# Tuning a nanobody against a flagellar and swarming motility protein

The target, a flagellar and swarming motility protein: MFIELTSRSNGRKIKVSKHAIGYMKDVGILEWKQEGLFKRGNWVEDKKDRFTKLNIFGQIVYVNETVEEIEKLIEGD

The starting binder, a nanobody of 126 residues: QVQLQESGGGLVMTGGSLRLSCAVSGRISSDAFIAWFRQAPGKEREFVSGMEWVDDRIYSADSVKDRFTISRDKTKNTVYLQMNSLKPEDTAVYYCAALDNPNPNTLPHPEYYQYWGQGTQVTVSS

In silico complex, binder last:
Amino acid sequence: MFIELTSRSNGRKIKVSKHAIGYMKDVGILEWKQEGLFKRGNWVEDKKDRFTKLNIFGQIVYVNETVEEIEKLIEGD
Amino acid sequence: QVQLQESGGGLVMTGGSLRLSCAVSGRISSDAFIAWFRQAPGKEREFVSGMEWVDDRIYSADSVKDRFTISRDKTKNTVYLQMNSLKPEDTAVYYCAALDNPNPNTLPHPEYYQYWGQGTQVTVSS
């Protein structure tokens, strides 16, 4: 049984067997924010740019879908 | 876009120490890998040491793993390479590089790294 995901590296669709997924990890984007010279900076997460690292038979693939979106695809299939 | 800026290079005697810094700014994946590479004259860039941005897992080339330590200050935007017991064969331009969304098989291979600093010269004299 397969689900359709979107490769983050090239935007292409891939079909993944839901039984081939070893683990999923939520991944985000961090932006360095510093309000001026000599000010303390910090890393701020972009909550709108979340995606997923998958382990598929020991191979790492990054996909645009979030962990939550993938879980819904697995359940709804 | 990630921006990388190295500093801390210089001339040092055999047996001495240096600490290199890499300022990291812009937008980076939380799964990113930051690495130091070096290039001696007439040679190709070679992996020295690297670390995962969030999970702090460290990887080092066998030739330096007992002498060089990569680290970062999580409250700042800086990655460090502490180089101890320096030898003349450590003489090279040292580069900081970033690999967004890494695959474990790509970590030591400079051709996969998307972002590079300008390099800082380290010279180890006899």

The site lay across the target's strands, taking in the stretch from Lys25 to Trp32 along with Trp43, Phe51, Lys53 and Tyr62, plus nearby loops. The binder's CDR1 loop ran alongside that stretch, with CDR2, CDR3 and some framework residues touching the surface around it. Residues are numbered sequentially along each chain, not by an antibody scheme.

Every structure here, and every verdict on binding, came from computation rather than experiment. Each step mutated the best design so far and was compared with it.

## CDR1 and its CDR2 neighbour

Upon I28T+S30L, the complex was predicted to form far less readily. The binder's Ile28 had paired its backbone with the target's Leu30 and rested against Trp43, while the binder's Ser30 had hydrogen-bonded to the backbone of the target's Gly28. The variant could not be placed reliably. A polar threonine may suit tryptophan poorly, and leucine has no hydroxyl to offer, but neither could be blamed alone.

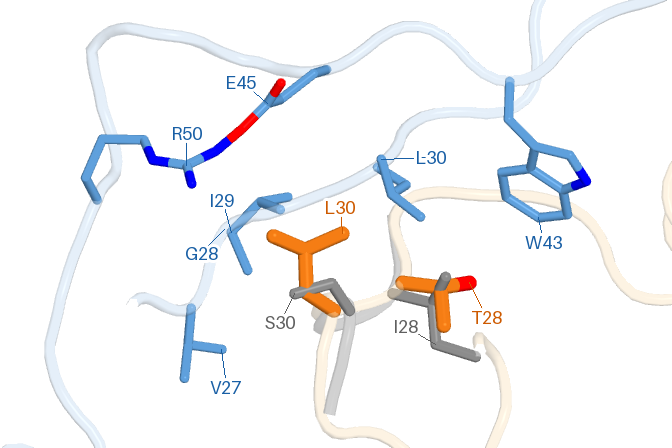
I28T+S30L laid onto the earlier pose near the target's Gly28, Leu30 and Trp43, with old side chains gray, new ones orange and target residues blue. Dashes in these pictures mark polar contacts in a single prediction; the discussion ignores those that don't recur across predictions.

If I28L+D31L+V54T was introduced, binding was expected to weaken sharply. The binder's Asp31 had formed salt bridges with the target's Lys25 and Lys53 and a hydrogen bond with Tyr62, none of which a leucine side chain can make. That loss was a plausible cause, though position 28 also changed shape and the model offered no trustworthy pose. The starting design stayed.

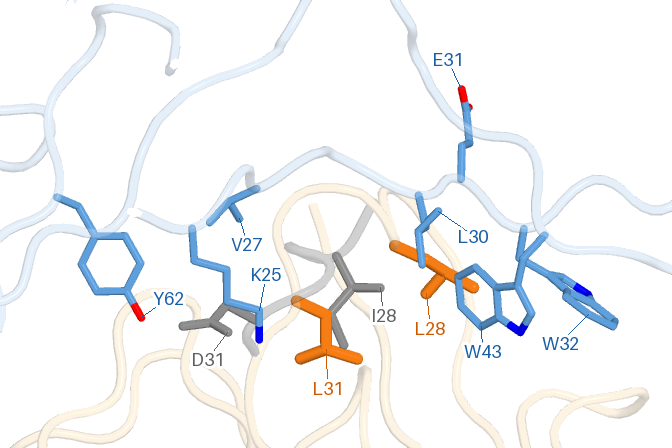
D31L and I28L laid onto the earlier pose near the target's Lys25, Leu30, Trp43 and Tyr62.

The V54H mutation spared predicted affinity. The binder's Val54 had only grazed the target's Leu30, and histidine found no lasting contact. With little apparently at stake here, valine was retained.

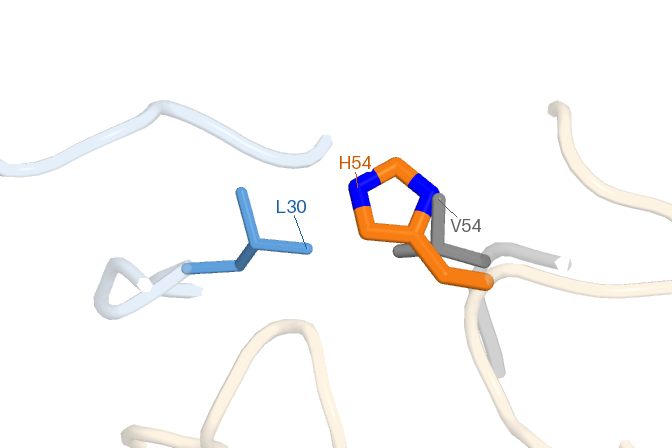
V54H beside the target's Leu30.

## CDR3 and the CDR1 strand

N101L seemed to enhance modelled affinity. The binder's Asn101 had lain against the target's Phe51 and Tyr62; leucine kept those partners and also reached Arg8 and Ser9. A nonpolar side chain probably fitted well between the aromatic rings and the adjoining loop. This became the best design so far.

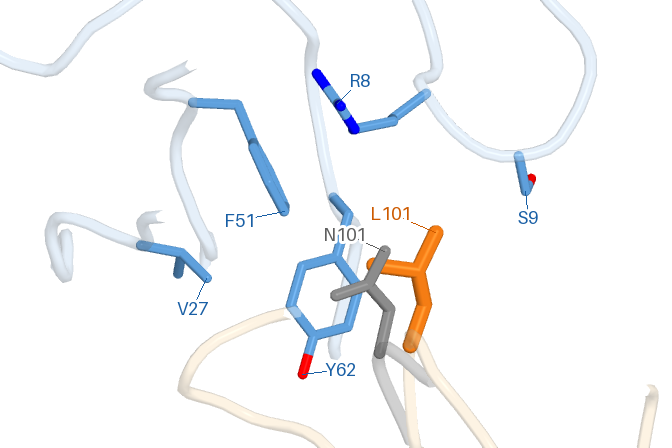
N101L among the target's Arg8, Ser9, Phe51 and Tyr62.

With I28Y+S30D, the predicted association deteriorated badly, and no dependable pose emerged. Tyrosine may have been too bulky for the space against the target's Trp43. Aspartate, meanwhile, put a charge where the binder's serine hydroxyl had met the target's backbone. Both were discarded.

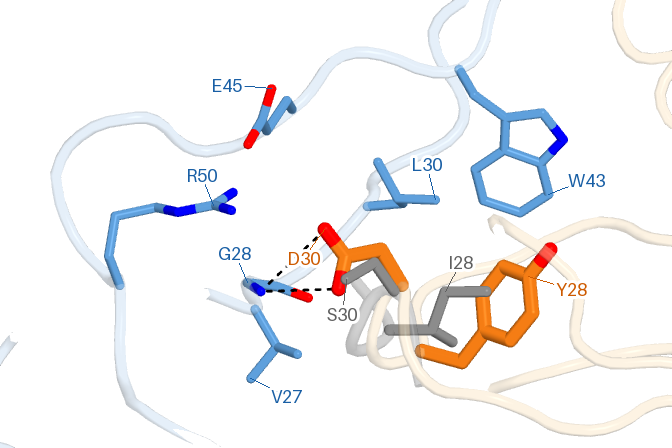
I28Y+S30D near the target's Gly28, Leu30 and Trp43.

Upon S30T+D55A+L101Q, the modelled complex formed about as readily. The binder's Thr30 preserved serine's hydrogen bonds and added packing against the target's Gly28. Ala55 gave up the salt bridge to the target's Lys25, and Gln101 lost the target's Phe51 while still touching Arg8, Ser9 and Tyr62. The binder's Lys76 also regained a backbone hydrogen bond to the target's Trp43. Gains and losses may have cancelled, and the set was not kept.

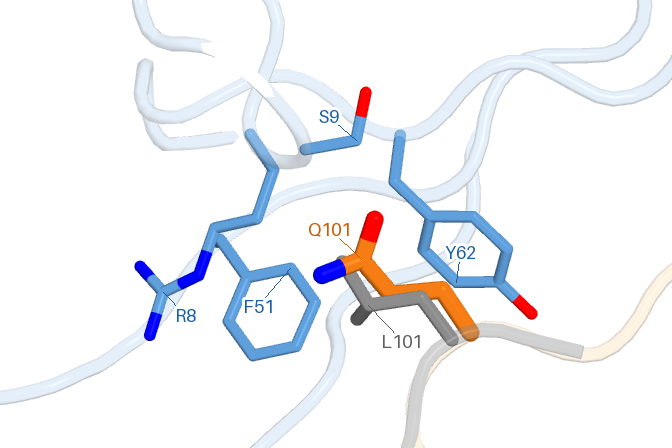
L101Q with the target's Arg8, Ser9, Phe51 and Tyr62.

If E111Q was introduced, binding was predicted to stay about the same. Neither glutamate nor glutamine at this CDR3 position engaged the target consistently, so the charge seemed unimportant. Glutamate stayed.

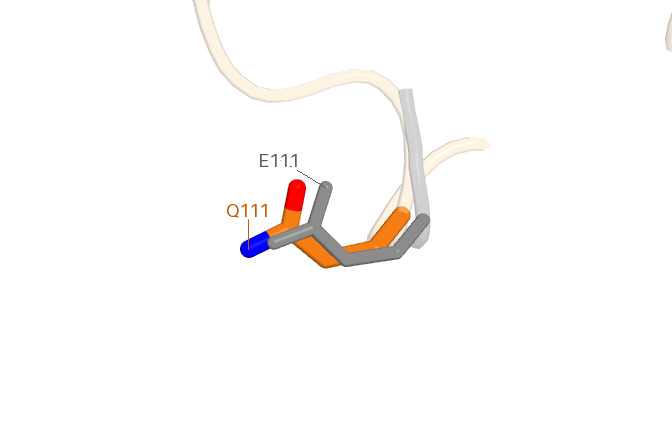
E111Q, with no target residue close enough to draw.

The I28P mutation severely compromised predicted affinity. Proline still made a backbone hydrogen bond with the target's Leu30 and touched Trp43, but the neighbouring contacts suffered. The binder's Ser25 and Gly26 both let go of the target's Trp32, and its Arg27 lost the salt bridge to Asp49. A new hydrogen bond from the binder's Ser30 to the target's Glu45 did not make up for this. Proline's rigid ring and missing amide hydrogen probably disturbed the strand-like pairing, and isoleucine remained.

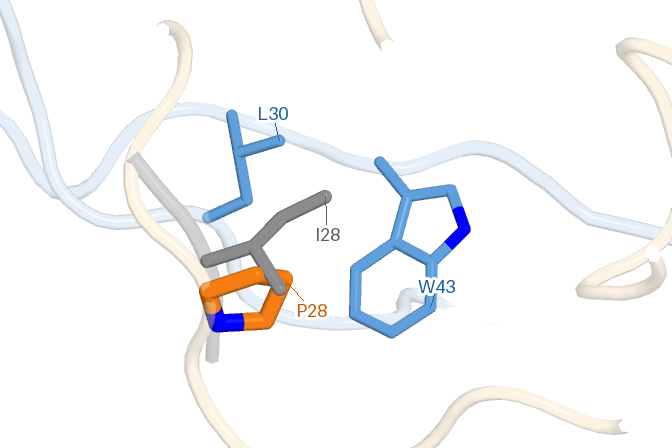
I28P against the target's Leu30 and Trp43.

## The charged contacts of CDR1

S30R+D31Y+P104G seemed to diminish modelled affinity greatly. The binder's Arg30 held the backbone pairing with the target's Gly28 but lost serine's additional hydrogen bond and its contact with Leu30. Tyr31 lay against the target's Lys25 and Lys53 without aspartate's salt bridges, and no longer bonded to Tyr62. The binder's Asp55 also lost its bridge to Lys25, while Gly104 gave up a faint touch on the target's Ile60. Leaving these lysines without acidic partners was a likely cost, though not an isolated one, and the variant was dropped.

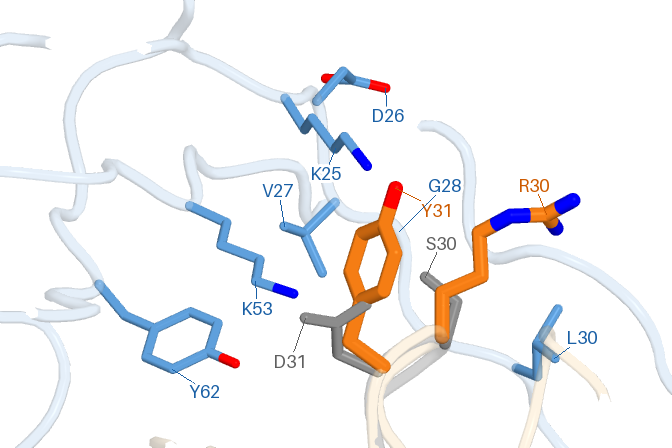
D31Y and S30R near the target's Lys25, Gly28, Lys53 and Tyr62.

With R27N+W53V, the computed association deteriorated steeply. The binder's Arg27 had formed salt bridges with the target's Glu31, Asp46 and Asp49; the short, neutral asparagine kept only the packing on Ile29 and Glu31. Valine at binder position 53 no longer reached the target's Trp43. Contacts with the target's Trp32, Ser9 and Ile60 slipped too, while the binder's Thr75 picked up a backbone bond with Gly41, suggesting a shifted pose. Neither mutation was carried forward.

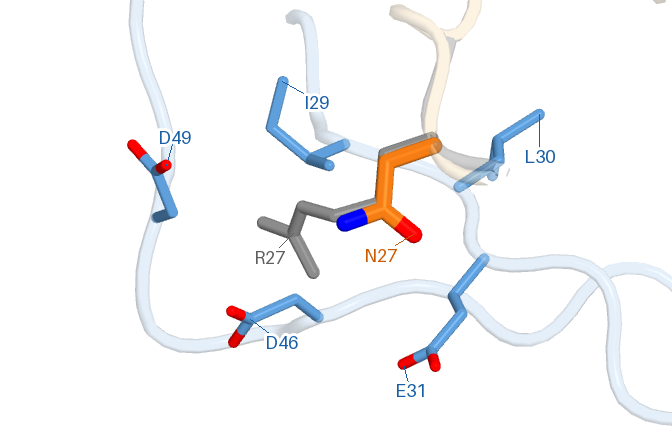
R27N facing the target's Glu31, Asp46 and Asp49.

## The middle of CDR1

Upon I28V+S30G+L101D, the complex was predicted to form much less readily. The binder's Val28 kept isoleucine's partners, though its Val24 lost contact with the target's Trp43 and its Lys76 regained a backbone bond there. Gly30 retained only the backbone pairing with the target's Gly28. Asp101 touched just the target's Tyr62, perhaps because a short, charged side chain suited this aromatic patch poorly. The damage could not be apportioned, and the N101L design stood.

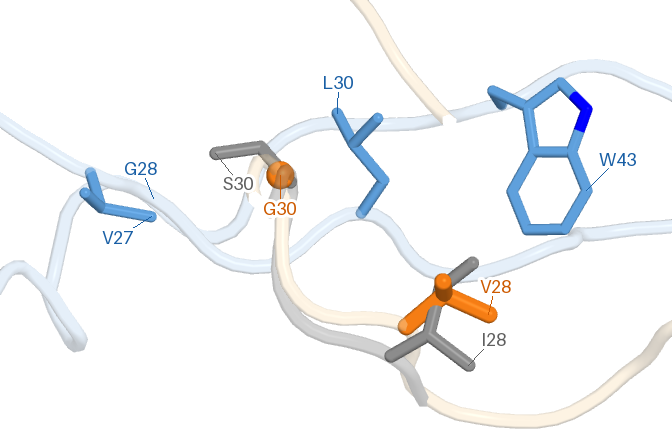
I28V and S30G near the target's Gly28, Leu30 and Trp43.

If S29T+S30T was introduced, binding was expected to improve. The binder's Ser29 had merely brushed the surface, whereas Thr29 settled against the target's Ile29 and Phe51. Thr30 again preserved the hydrogen bonds and packed against the target's Gly28 as well as Leu30. Threonine adds a methyl group while keeping the hydroxyl, and it favours extended backbones, so it plausibly tightened the fit. The pair joined Leu101 in the best design so far.

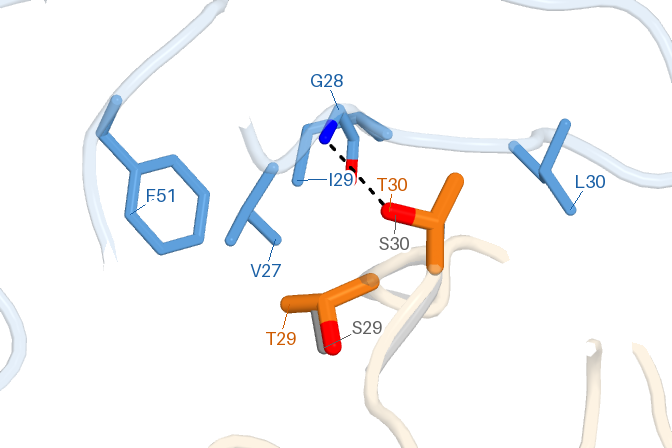
S29T+S30T along the target's Gly28, Ile29, Leu30 and Phe51.

## Outlying positions in CDR2 and CDR3

The R57N mutation left predicted affinity essentially unchanged. This CDR2 residue had no persistent partner on the target as either arginine or asparagine, which probably explained the indifference. Arginine was left in place.

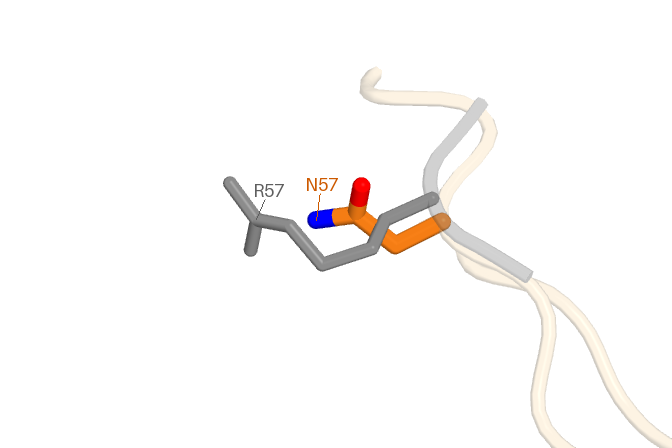
R57N, with no target residue within drawing range.

E111Q, now tried alongside the new threonines, again seemed to leave modelled affinity intact. The binder's position 111 still made no stable contact with the target, and the mutation was not adopted.

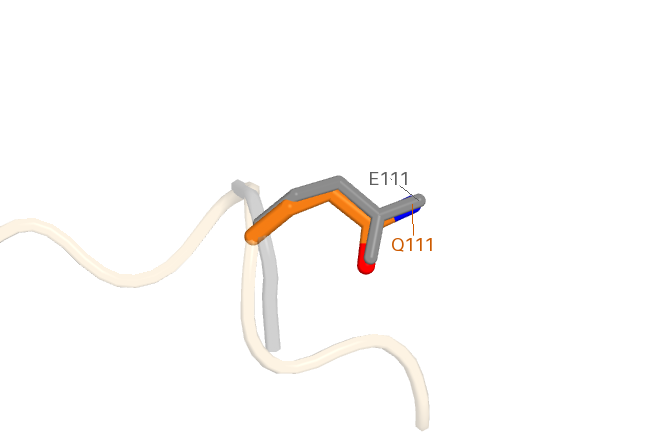
E111Q, shown without target residues because none lies near enough.

## The start of CDR1

With G26Y, the predicted association deteriorated drastically. The binder's Gly26 had paired its backbone with the target's Trp32, and the tyrosine variant had no convincing pose. Glycine can approach closely and adopt backbone angles that other residues find difficult, so a large ring may have blocked either. Glycine stayed.

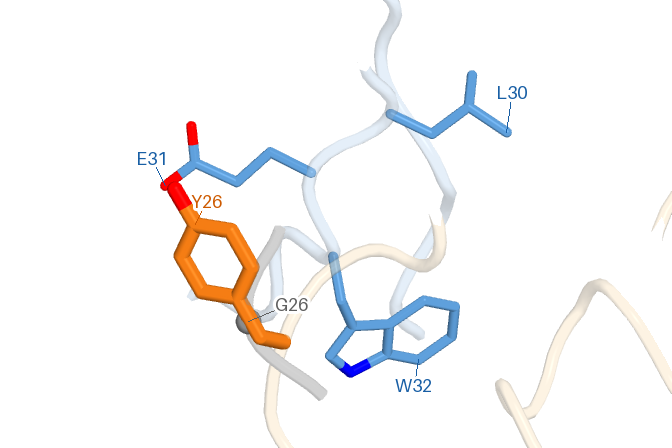
G26Y laid onto the earlier pose beside the target's Leu30, Glu31 and Trp32.

Upon R27N alone, the modelled complex formed less readily. Asparagine still lay on the target's Ile29 and Glu31, but the salt bridges to Glu31, Asp46 and Asp49 vanished. This pointed to the value of a long, positive side chain at the acidic cluster, and arginine was kept. The drop was milder than with R27N+W53V, hinting that the binder's Trp53 contributed too, although the parent designs differed.

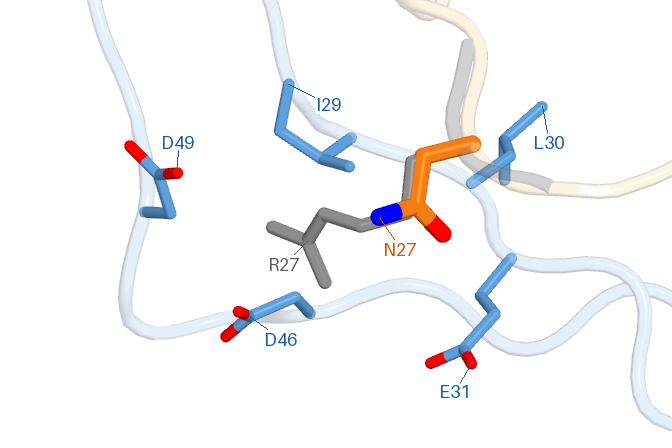
R27N near the target's Ile29, Glu31, Asp46 and Asp49.

## CDR3 beside Ile60 and Tyr62

If D56G+D100L+N103S was introduced, binding was predicted to improve. Binder positions 56 and 100 had no regular contact with the target before or after. At position 103, asparagine's hydrogen bond to the backbone of the target's Ile60 gave way to serine packing against that residue. These contacts did not explain the gain; altered loop shape or reduced negative charge were possibilities. All three mutations entered the best design so far.

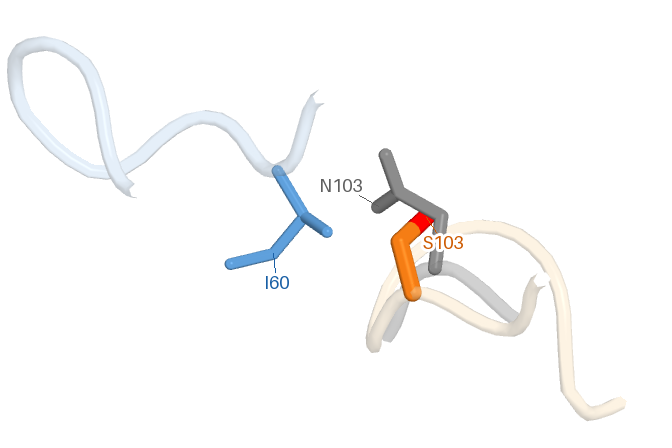
N103S beside the target's Ile60.

The L101N mutation compromised predicted affinity. Restoring the original asparagine left the binder touching only the target's Tyr62 from this position, without Arg8, Ser9 or Phe51. That mirrored the earlier gain from N101L and supported the idea that leucine filled this patch better, so leucine stayed.

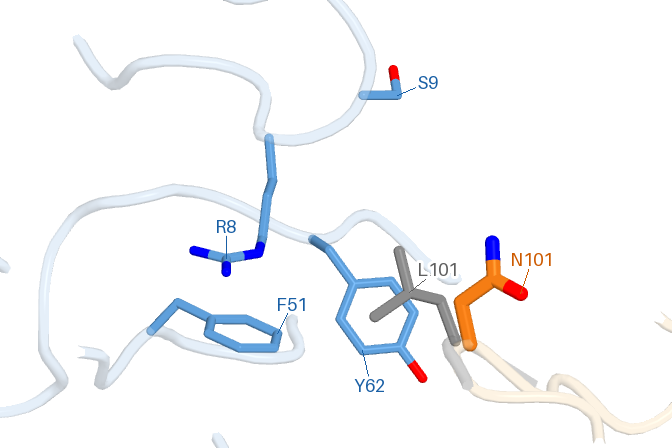
L101N among the target's Arg8, Ser9, Phe51 and Tyr62.

## The whole interface

The best design overall carried S29T+S30T+D56G+D100L+N101L+N103S. It was predicted to bind far better than the starting nanobody, with a confidently modelled interface.

Its sequence: QVQLQESGGGLVMTGGSLRLSCAVSGRITTDAFIAWFRQAPGKEREFVSGMEWVDGRIYSADSVKDRFTISRDKTKNTVYLQMNSLKPEDTAVYYCAALLLPSPNTLPHPEYYQYWGQGTQVTVSS

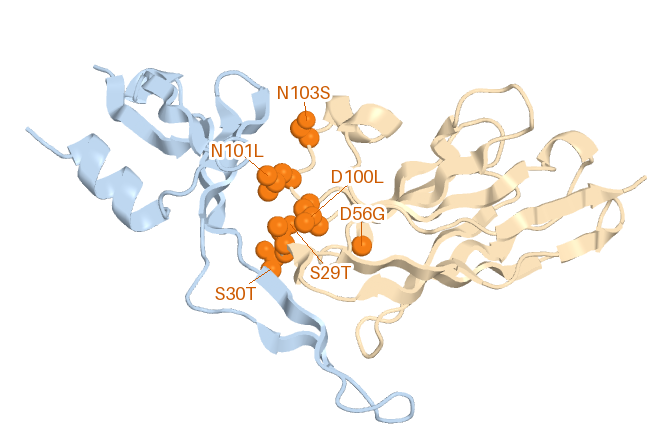
The final complex, with the target pale blue, the binder pale orange and the side chains that differ from the start as orange spheres.

The predictions favour a binder whose CDR1 lies like an extra strand along the target, with positions 26, 28 and 30 pairing to the backbone of the target's Trp32, Leu30 and Gly28. That means glycine at 26, isoleucine at 28 against the target's Trp43, and small hydroxyl-bearing residues at 29 and 30, where paired threonines did best. Every variant that replaced Ile28 fared far worse, though only proline was tried alone.

They also favour complementary charges on either side: the binder's Arg27 for the target's Glu31, Asp46 and Asp49, and its Asp31 for Lys25 and Lys53, the latter supported only by combined mutations. The binder's Trp53 looks worth keeping against the target's Trp43. In CDR3, leucine at 101 suits the patch formed by the target's Arg8, Ser9, Phe51 and Tyr62. Gly56, Leu100 and Ser103 were favoured as a group, while positions 54, 57 and 111 tolerated the changes tried.

The models argue against bulk at binder position 26, proline at 28, losing the hydroxyl at 30, removing the charges at 27 and 31, and short polar or acidic side chains at 101.